Substitutions in a minibinder against an acetyl-CoA carboxylase zinc finger protein

Target sequence: MSKIFLRVYQSHPIDEVRRALLILGEVTGNCAQCGEMGLNHRDITACPHCGARFRFIASRRLETHPAERFQFAKRIATERPDLTLVDLGDYQKNDASAKARDLLG

Starting binder, 89 residues: NLLLKRLIRKLVLKELPKAQKKVEKVLREVEKHGGNYGGVPEDDVRDFAENIKNFRRKVKNGELSTKQMEAELEDIQIYLAYIQKKVFQ

Structure prediction before any mutation:
């Protein structure tokens, strides 16, 4: 069994990540695909609004508390091994770049 | 971007042994104080040390992109600074 507790970005197309990303706030999460809010992140496997099945998770708190990332990754690896931790800031930049590229051509 | 990847790989392979030595110092200090010191559990430090070893292996094996190597090194350095502060303050 792997004891890797750092986030590891896996190489995935940005639209694949978007369709399967759960974004956590302080209390509840939201679906990146449709924006549905108030999701209970502890055990939810799919968005109740759009049906997106979650494979990735990002945390708004980690954007301002990066020292907590290791312990958060440990919790995810234990409680939700079905989810891969991704950096929210990196996701947002890549998503914005992809949309800009589409507009240019 | 082969040149950039080579540069990042060299940087990471230079920095990881330094980080491992510092983590070992933190581990010894936490062990000396009964396995939890400054709010840092011994198990967290041991798991972190193993994570650094796993990351180093992936870098050597060419398994990671430039972005992955940069992000993981940054995460390692942030948490290392945090536990050093908690244990050696």
């Amino acid at each position: 069994m792997s004891k890797i507790f750092l986030r590891v970005y896996q190489s995935h197309p940005i639209d694949e990540v978007r369709r399967a990303l759960l974004i956590l706030g302080e209390v509840t999460g939201n679906c990146a695909q449709c924006g549905e809010m108030g999701l209970n992140h502890r055990d939810i496997t799919a968005c109740p609004h759009c049906g997106a099945r979650f494979r990735f998770i990002a945390s708004r708190r980690l954007e301002t508390h990066p020292a907590e990332r290791f312990q958060f990754a440990k919790r995810i690896a234990t409680e939700r091994p079905d989810l891969t931790l991704v950096d929210l800031g990196d996701y947002q930049k890549n998503d914005a770049s992809a949309k800009a590229r589409d507009l240019l051509g | 971007n082969l040149l950039l990847k080579r540069l990042i790989r060299k940087l990471v392979l230079k920095e990881l042994p330094k980080a491992q030595k510092k983590v070992e110092k933190v581990l010894r200090e936490v062990e000396k104080h009964g396995g939890n010191y400054g709010g840092v559990p011994e198990d967290d430090v041991r798991d972190f040390a193993e994570n650094i070893k796993n990351f180093r292996r992936k870098v050597k094996n060419g398994e990671l992109s430039t972005k992955q190597m940069e992000a993981e090194l940054e995460d390692i350095q942030i948490y290392l600074a945090y536990i050093q502060k908690k244990v050696f303050q």

The target is an acetyl-CoA carboxylase zinc finger domain-containing protein from unclassified Candidatus Omnitrophota, possibly just one domain of it. The site combines its N-terminal loop with a helical stretch from Pro66 to Lys74, which includes aromatic Phe70 and basic Arg69 and Lys74. The binder faces it with helices 2 and 3. All structures and binding changes here are computed, not measured.

1. N51L/Y79I. In the starting binder, Asn51 on helix 2 grazes target Ile4, and Tyr79 on helix 3 rests against target Phe70. The mutant is predicted to impair binding. No reliable pose emerges. Losing the aromatic pairing with Phe70 may matter, but the two substitutions cannot be separated.

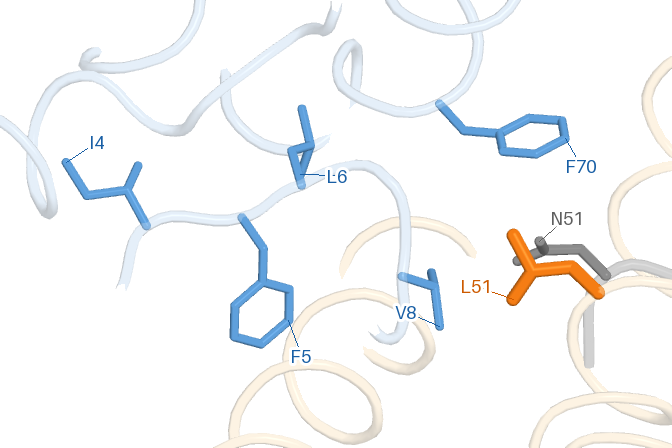
N51L, with the old side chain in gray, the new one in orange, and target residues including Ile4, Leu6 and Phe70 in blue. Throughout, dashed lines are the polar contacts of just the one model drawn; the text goes by what most predictions agree on, which may be fewer bonds.

2. D44R. Binder Asp44, on helix 2, hydrogen-bonds to target Gln71 and forms a salt bridge with Lys74. Arginine here is expected to reduce affinity. The binder's placement becomes uncertain, plausibly because a positive charge now faces the lysine.

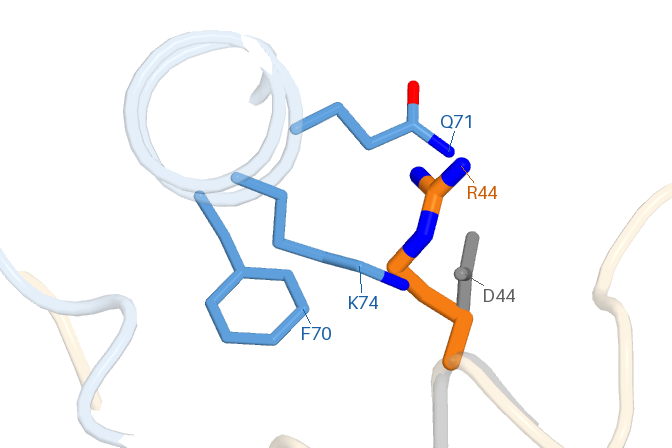
D44R, overlaid on the earlier pose, with target Phe70, Gln71 and Lys74.

3. E50Y/E72Y. Binder Glu50 on helix 2 has no lasting target contact, while Glu72 on helix 3 brushes target Arg7. The pair is predicted to impair binding, and the complex cannot be modelled with confidence. Removing two acids near a basic site, or adding two bulky rings, could be responsible.

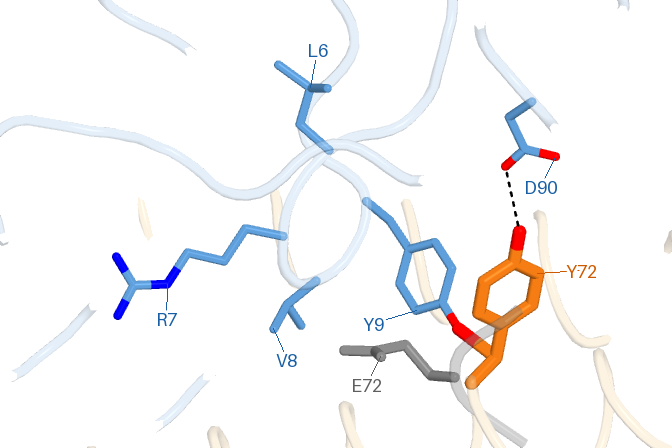
E72Y beside target Leu6, Arg7, Val8 and Tyr9.

4. D43E/K58M. On helix 2, binder Asp43 and Lys58 lie at the fringe of target Lys74 and Ile4, respectively. This mutant is expected to enhance affinity and becomes the current lead. Glu43 still only skims Lys74, and Met58 has no steady partner, so the contacts do not explain the gain.

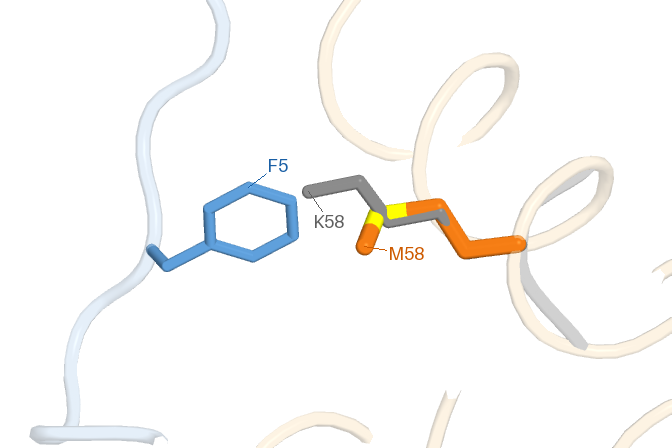
K58M near target Phe5, with the previous binder overlaid on the mutant's pose.

5. E72T. In the current lead, Glu72 lies against target Phe5. Predicted binding is essentially unchanged, and the substitution is not kept. The shorter threonine only just reaches Phe5, which suggests that this contact contributes little.

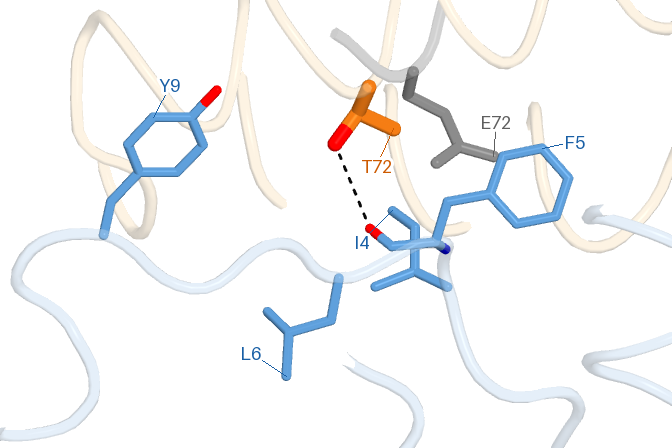
E72T with target Ile4, Phe5, Leu6 and Tyr9.

6. D47K/N51A. Binder Asp47, on helix 2, touches target Met1 and forms a salt bridge with Lys74; Asn51 contacts target Ile4 and hydrogen-bonds to its backbone. Together the substitutions are expected to reduce affinity sharply. No dependable pose is found. Lys47 would probably repel Lys74, and Ala51 offers less surface to Ile4, though neither effect is isolated.

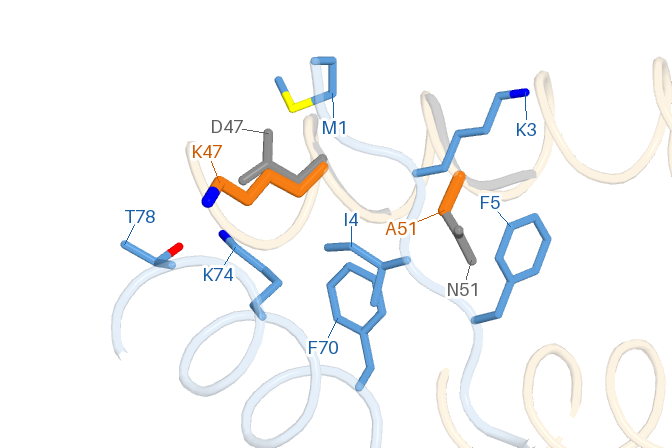
D47K/N51A, overlaid on the earlier pose, with target Met1, Ile4, Phe70 and Lys74.

7. N51V/R57K. Binder Asn51 has the same contacts with target Ile4, while Arg57 on helix 2 makes no steady contact. The mutant is predicted to improve binding and takes over as the current lead. Val51 nestles among target Ile4, Leu6 and Phe70, and Lys57 stays clear of the interface. Binder Asp44 also gains contact with Phe70, and Asp75 with target Arg69. A compact nonpolar side chain plausibly suits this hydrophobic patch, although valine is not tested alone.

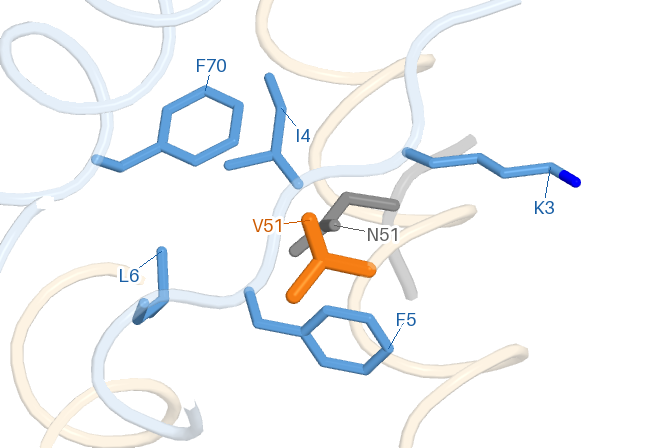
N51V among target Ile4, Phe5, Leu6 and Phe70.

8. D47Y/F48Y. Binder Asp47 and Phe48, neighbors on helix 2, both touch target Phe70, and Asp47 keeps its salt bridge to Lys74. The two tyrosines are predicted to impair binding severely, leaving no trustworthy pose. Loss of the charge pair, crowding near Phe70 or burial of a hydroxyl could each contribute.

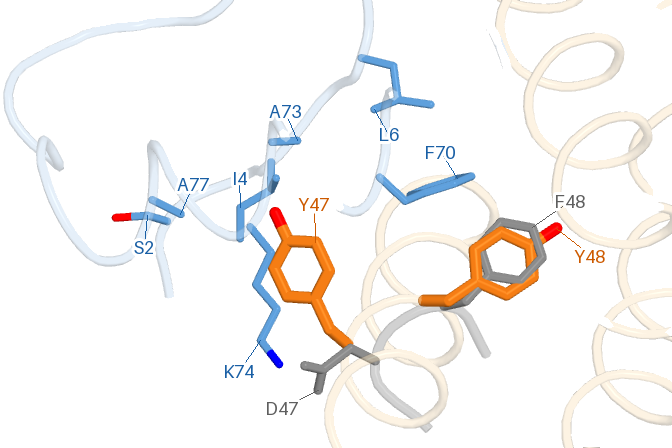
D47Y/F48Y with target Ile4, Leu6, Phe70 and Lys74.

9. Y79W. Binder Tyr79 leans on target Phe70. Tryptophan is expected to reduce affinity greatly. It retains Phe70 and reaches target Ala67, while binder Gln68 picks up target Tyr9, so the contacts alone do not account for the loss. The position may need the particular size and shape of tyrosine.

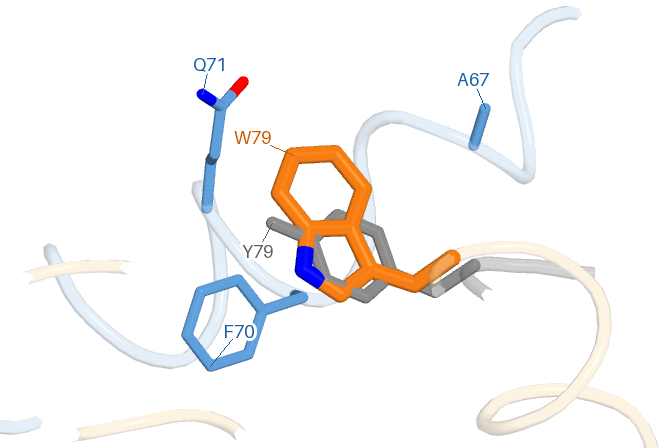
Y79W beside target Ala67, Phe70 and Gln71.

10. E72R/I78E. Binder Glu72 now touches target Leu6 and hydrogen-bonds to the Arg7 backbone. Ile78, also on helix 3, covers target Pro66 and Ala67. The predicted result is much impaired binding, and the binder has no well-defined position. Glu78 would put a charge against a nonpolar surface, and Arg72 would approach another arginine; either could be costly.

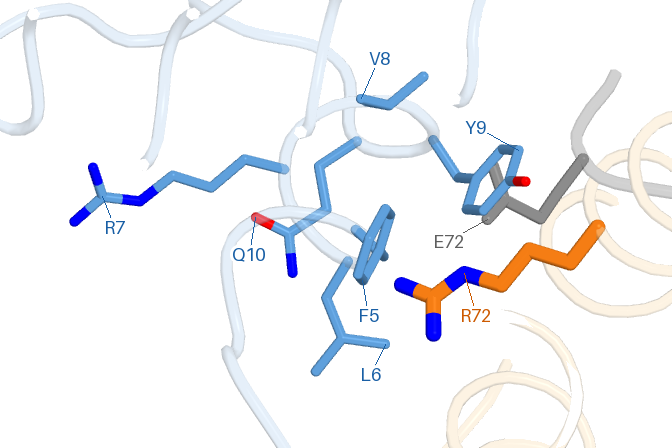
E72R along the target loop from Phe5 to Gln10.

11. V51W/A71Y. Binder Val51 sits among target Ile4, Leu6 and Phe70, and Ala71 on helix 3 meets target Arg7. This mutant is expected to reduce affinity. Trp51 keeps Phe70 but trades Ile4 and Leu6 for Phe5, while Tyr71 stays on Arg7. Binder Asp44, Glu72 and Asp75 lose their close contact with target Phe70, Leu6 and Arg69, respectively, suggesting that the added bulk shifts the interface.

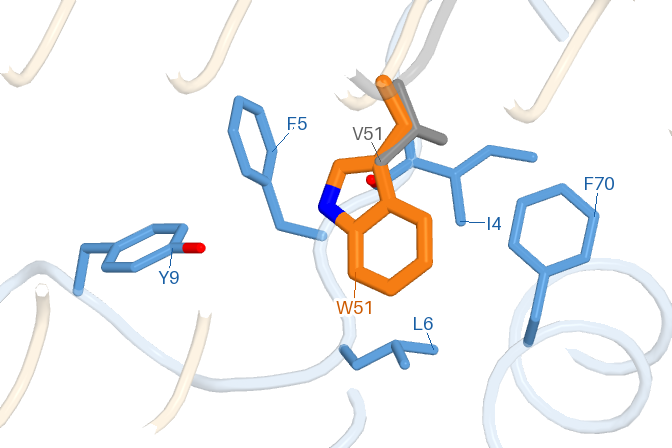
V51W with target Ile4, Phe5, Leu6 and Phe70.

12. D44L. Binder Asp44 touches target Phe70 besides bonding to Gln71 and Lys74. Leucine is predicted to impair binding substantially. It keeps only the Phe70 contact, and binder Asp75 loses its packing against target Arg69. Together with D44R, this implies that the position needs a carboxylate for its hydrogen bond and salt bridge.

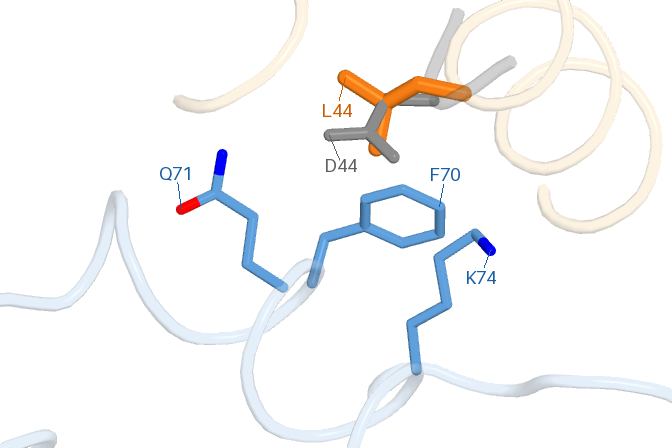
D44L facing target Phe70, Gln71 and Lys74.

13. E72T. The current lead's Glu72 contacts target Leu6 and the Arg7 backbone. Here threonine is expected to enhance affinity greatly, and the mutant becomes the current lead. Thr72 lies against target Tyr9 and hydrogen-bonds to it; binder Gln68 also gains Tyr9, and Asp47 gains target Ile4. The same substitution was neutral in mutant 5, before N51V/R57K. That pair may have repositioned the target loop so that a short hydroxyl side chain can engage Tyr9.

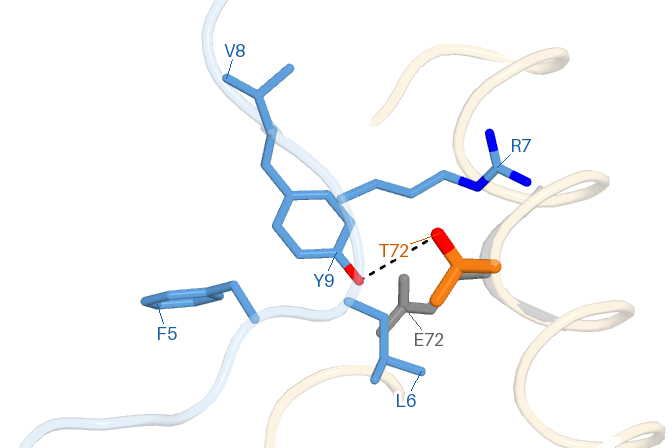
E72T with the target loop from Phe5 to Tyr9.

14. R56I/Y82H. Binder Arg56 on helix 2 has no persistent target partner, and Tyr82 on helix 3 touches target Ala67. Expected affinity stays about level, so the current lead stands. Ile56 remains out of contact and His82 preserves the Ala67 contact, for which a smaller ring apparently suffices.

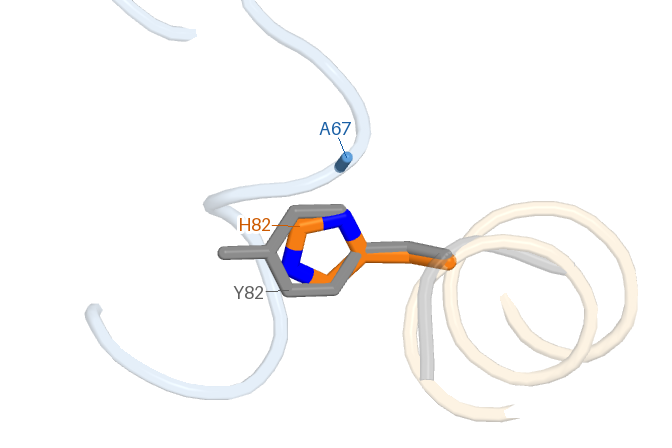
Y82H next to target Ala67.

15. I8M. Binder Ile8 is on helix 1, away from the target. No appreciable change in binding is predicted, and methionine is not adopted. It makes no target contact either, consistent with a conservative exchange outside the interface.

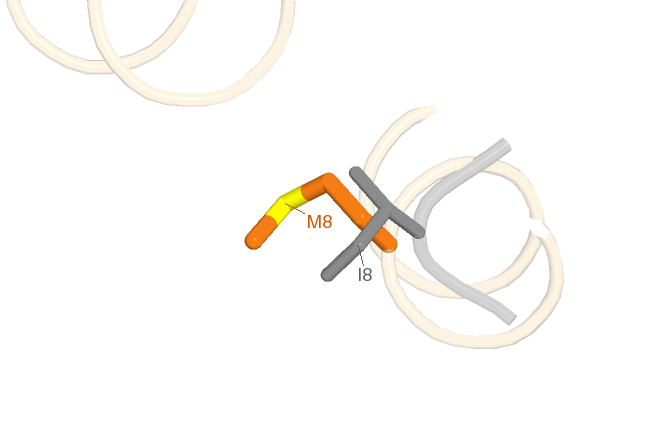
I8M, with no target residue near enough to be drawn.

16. E29K/Y82H. Binder Glu29 on helix 1 does not engage the target, while Tyr82 rests on target Ala67. The mutant is predicted to bind about as well as the current lead, which is retained. Lys29 finds no partner and His82 again meets Ala67, suggesting that both positions are tolerant.

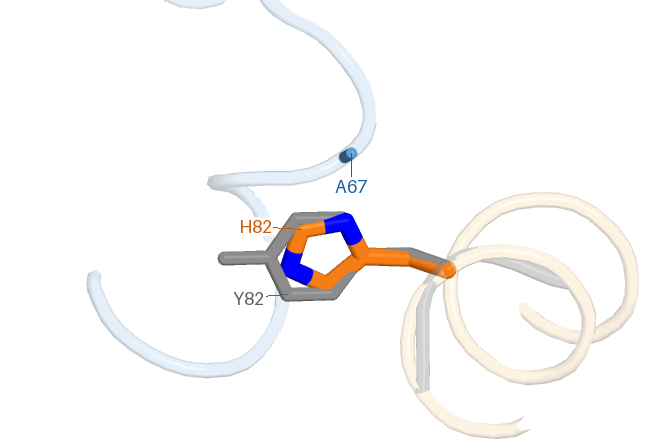
Y82H and target Ala67 in the E29K/Y82H mutant.

The best design overall is mutant 13, which carries D43E/N51V/R57K/K58M/E72T. It has a confidently modelled interface and is predicted to bind far better than the starting binder.

Final sequence: NLLLKRLIRKLVLKELPKAQKKVEKVLREVEKHGGNYGGVPEEDVRDFAEVIKNFRKMVKNGELSTKQMEATLEDIQIYLAYIQKKVFQ

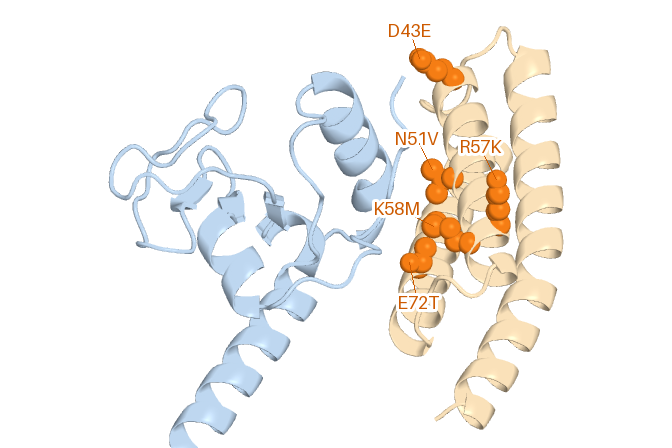
The final complex, with the target in pale blue, the binder in pale orange and the substituted side chains as orange spheres.

The predictions favor a binder that meets this target's basic residues with acids. In the final model, binder Glu43, Asp44 and Asp47 form salt bridges with target Lys74, and Asp75 pairs with target Arg7 and Arg69. The evidence is clearest for Asp44, which also hydrogen-bonds to target Gln71.

They also favor closely fitted nonpolar side chains: binder Phe48 and Tyr79 against target Phe70, compact Val51 among Ile4, Leu6 and Phe70, and Ile78 over Pro66 and Ala67. Along the target loop, small Ala71 of the binder meets Arg7, while Met58, Leu64, Gln68 and Thr72 surround Tyr9. A short hydroxyl side chain at 72 is favored, but its benefit appears only with N51V/R57K present. Binder position 82 accepts tyrosine or histidine.

The models argue against a basic or nonpolar residue at binder position 44 and against tryptophan at 79. Less certainly, since these substitutions come in pairs, they disfavor removing the acid at 47, placing large rings at 51 or 71, and putting a positive charge at 72 or a negative one at 78.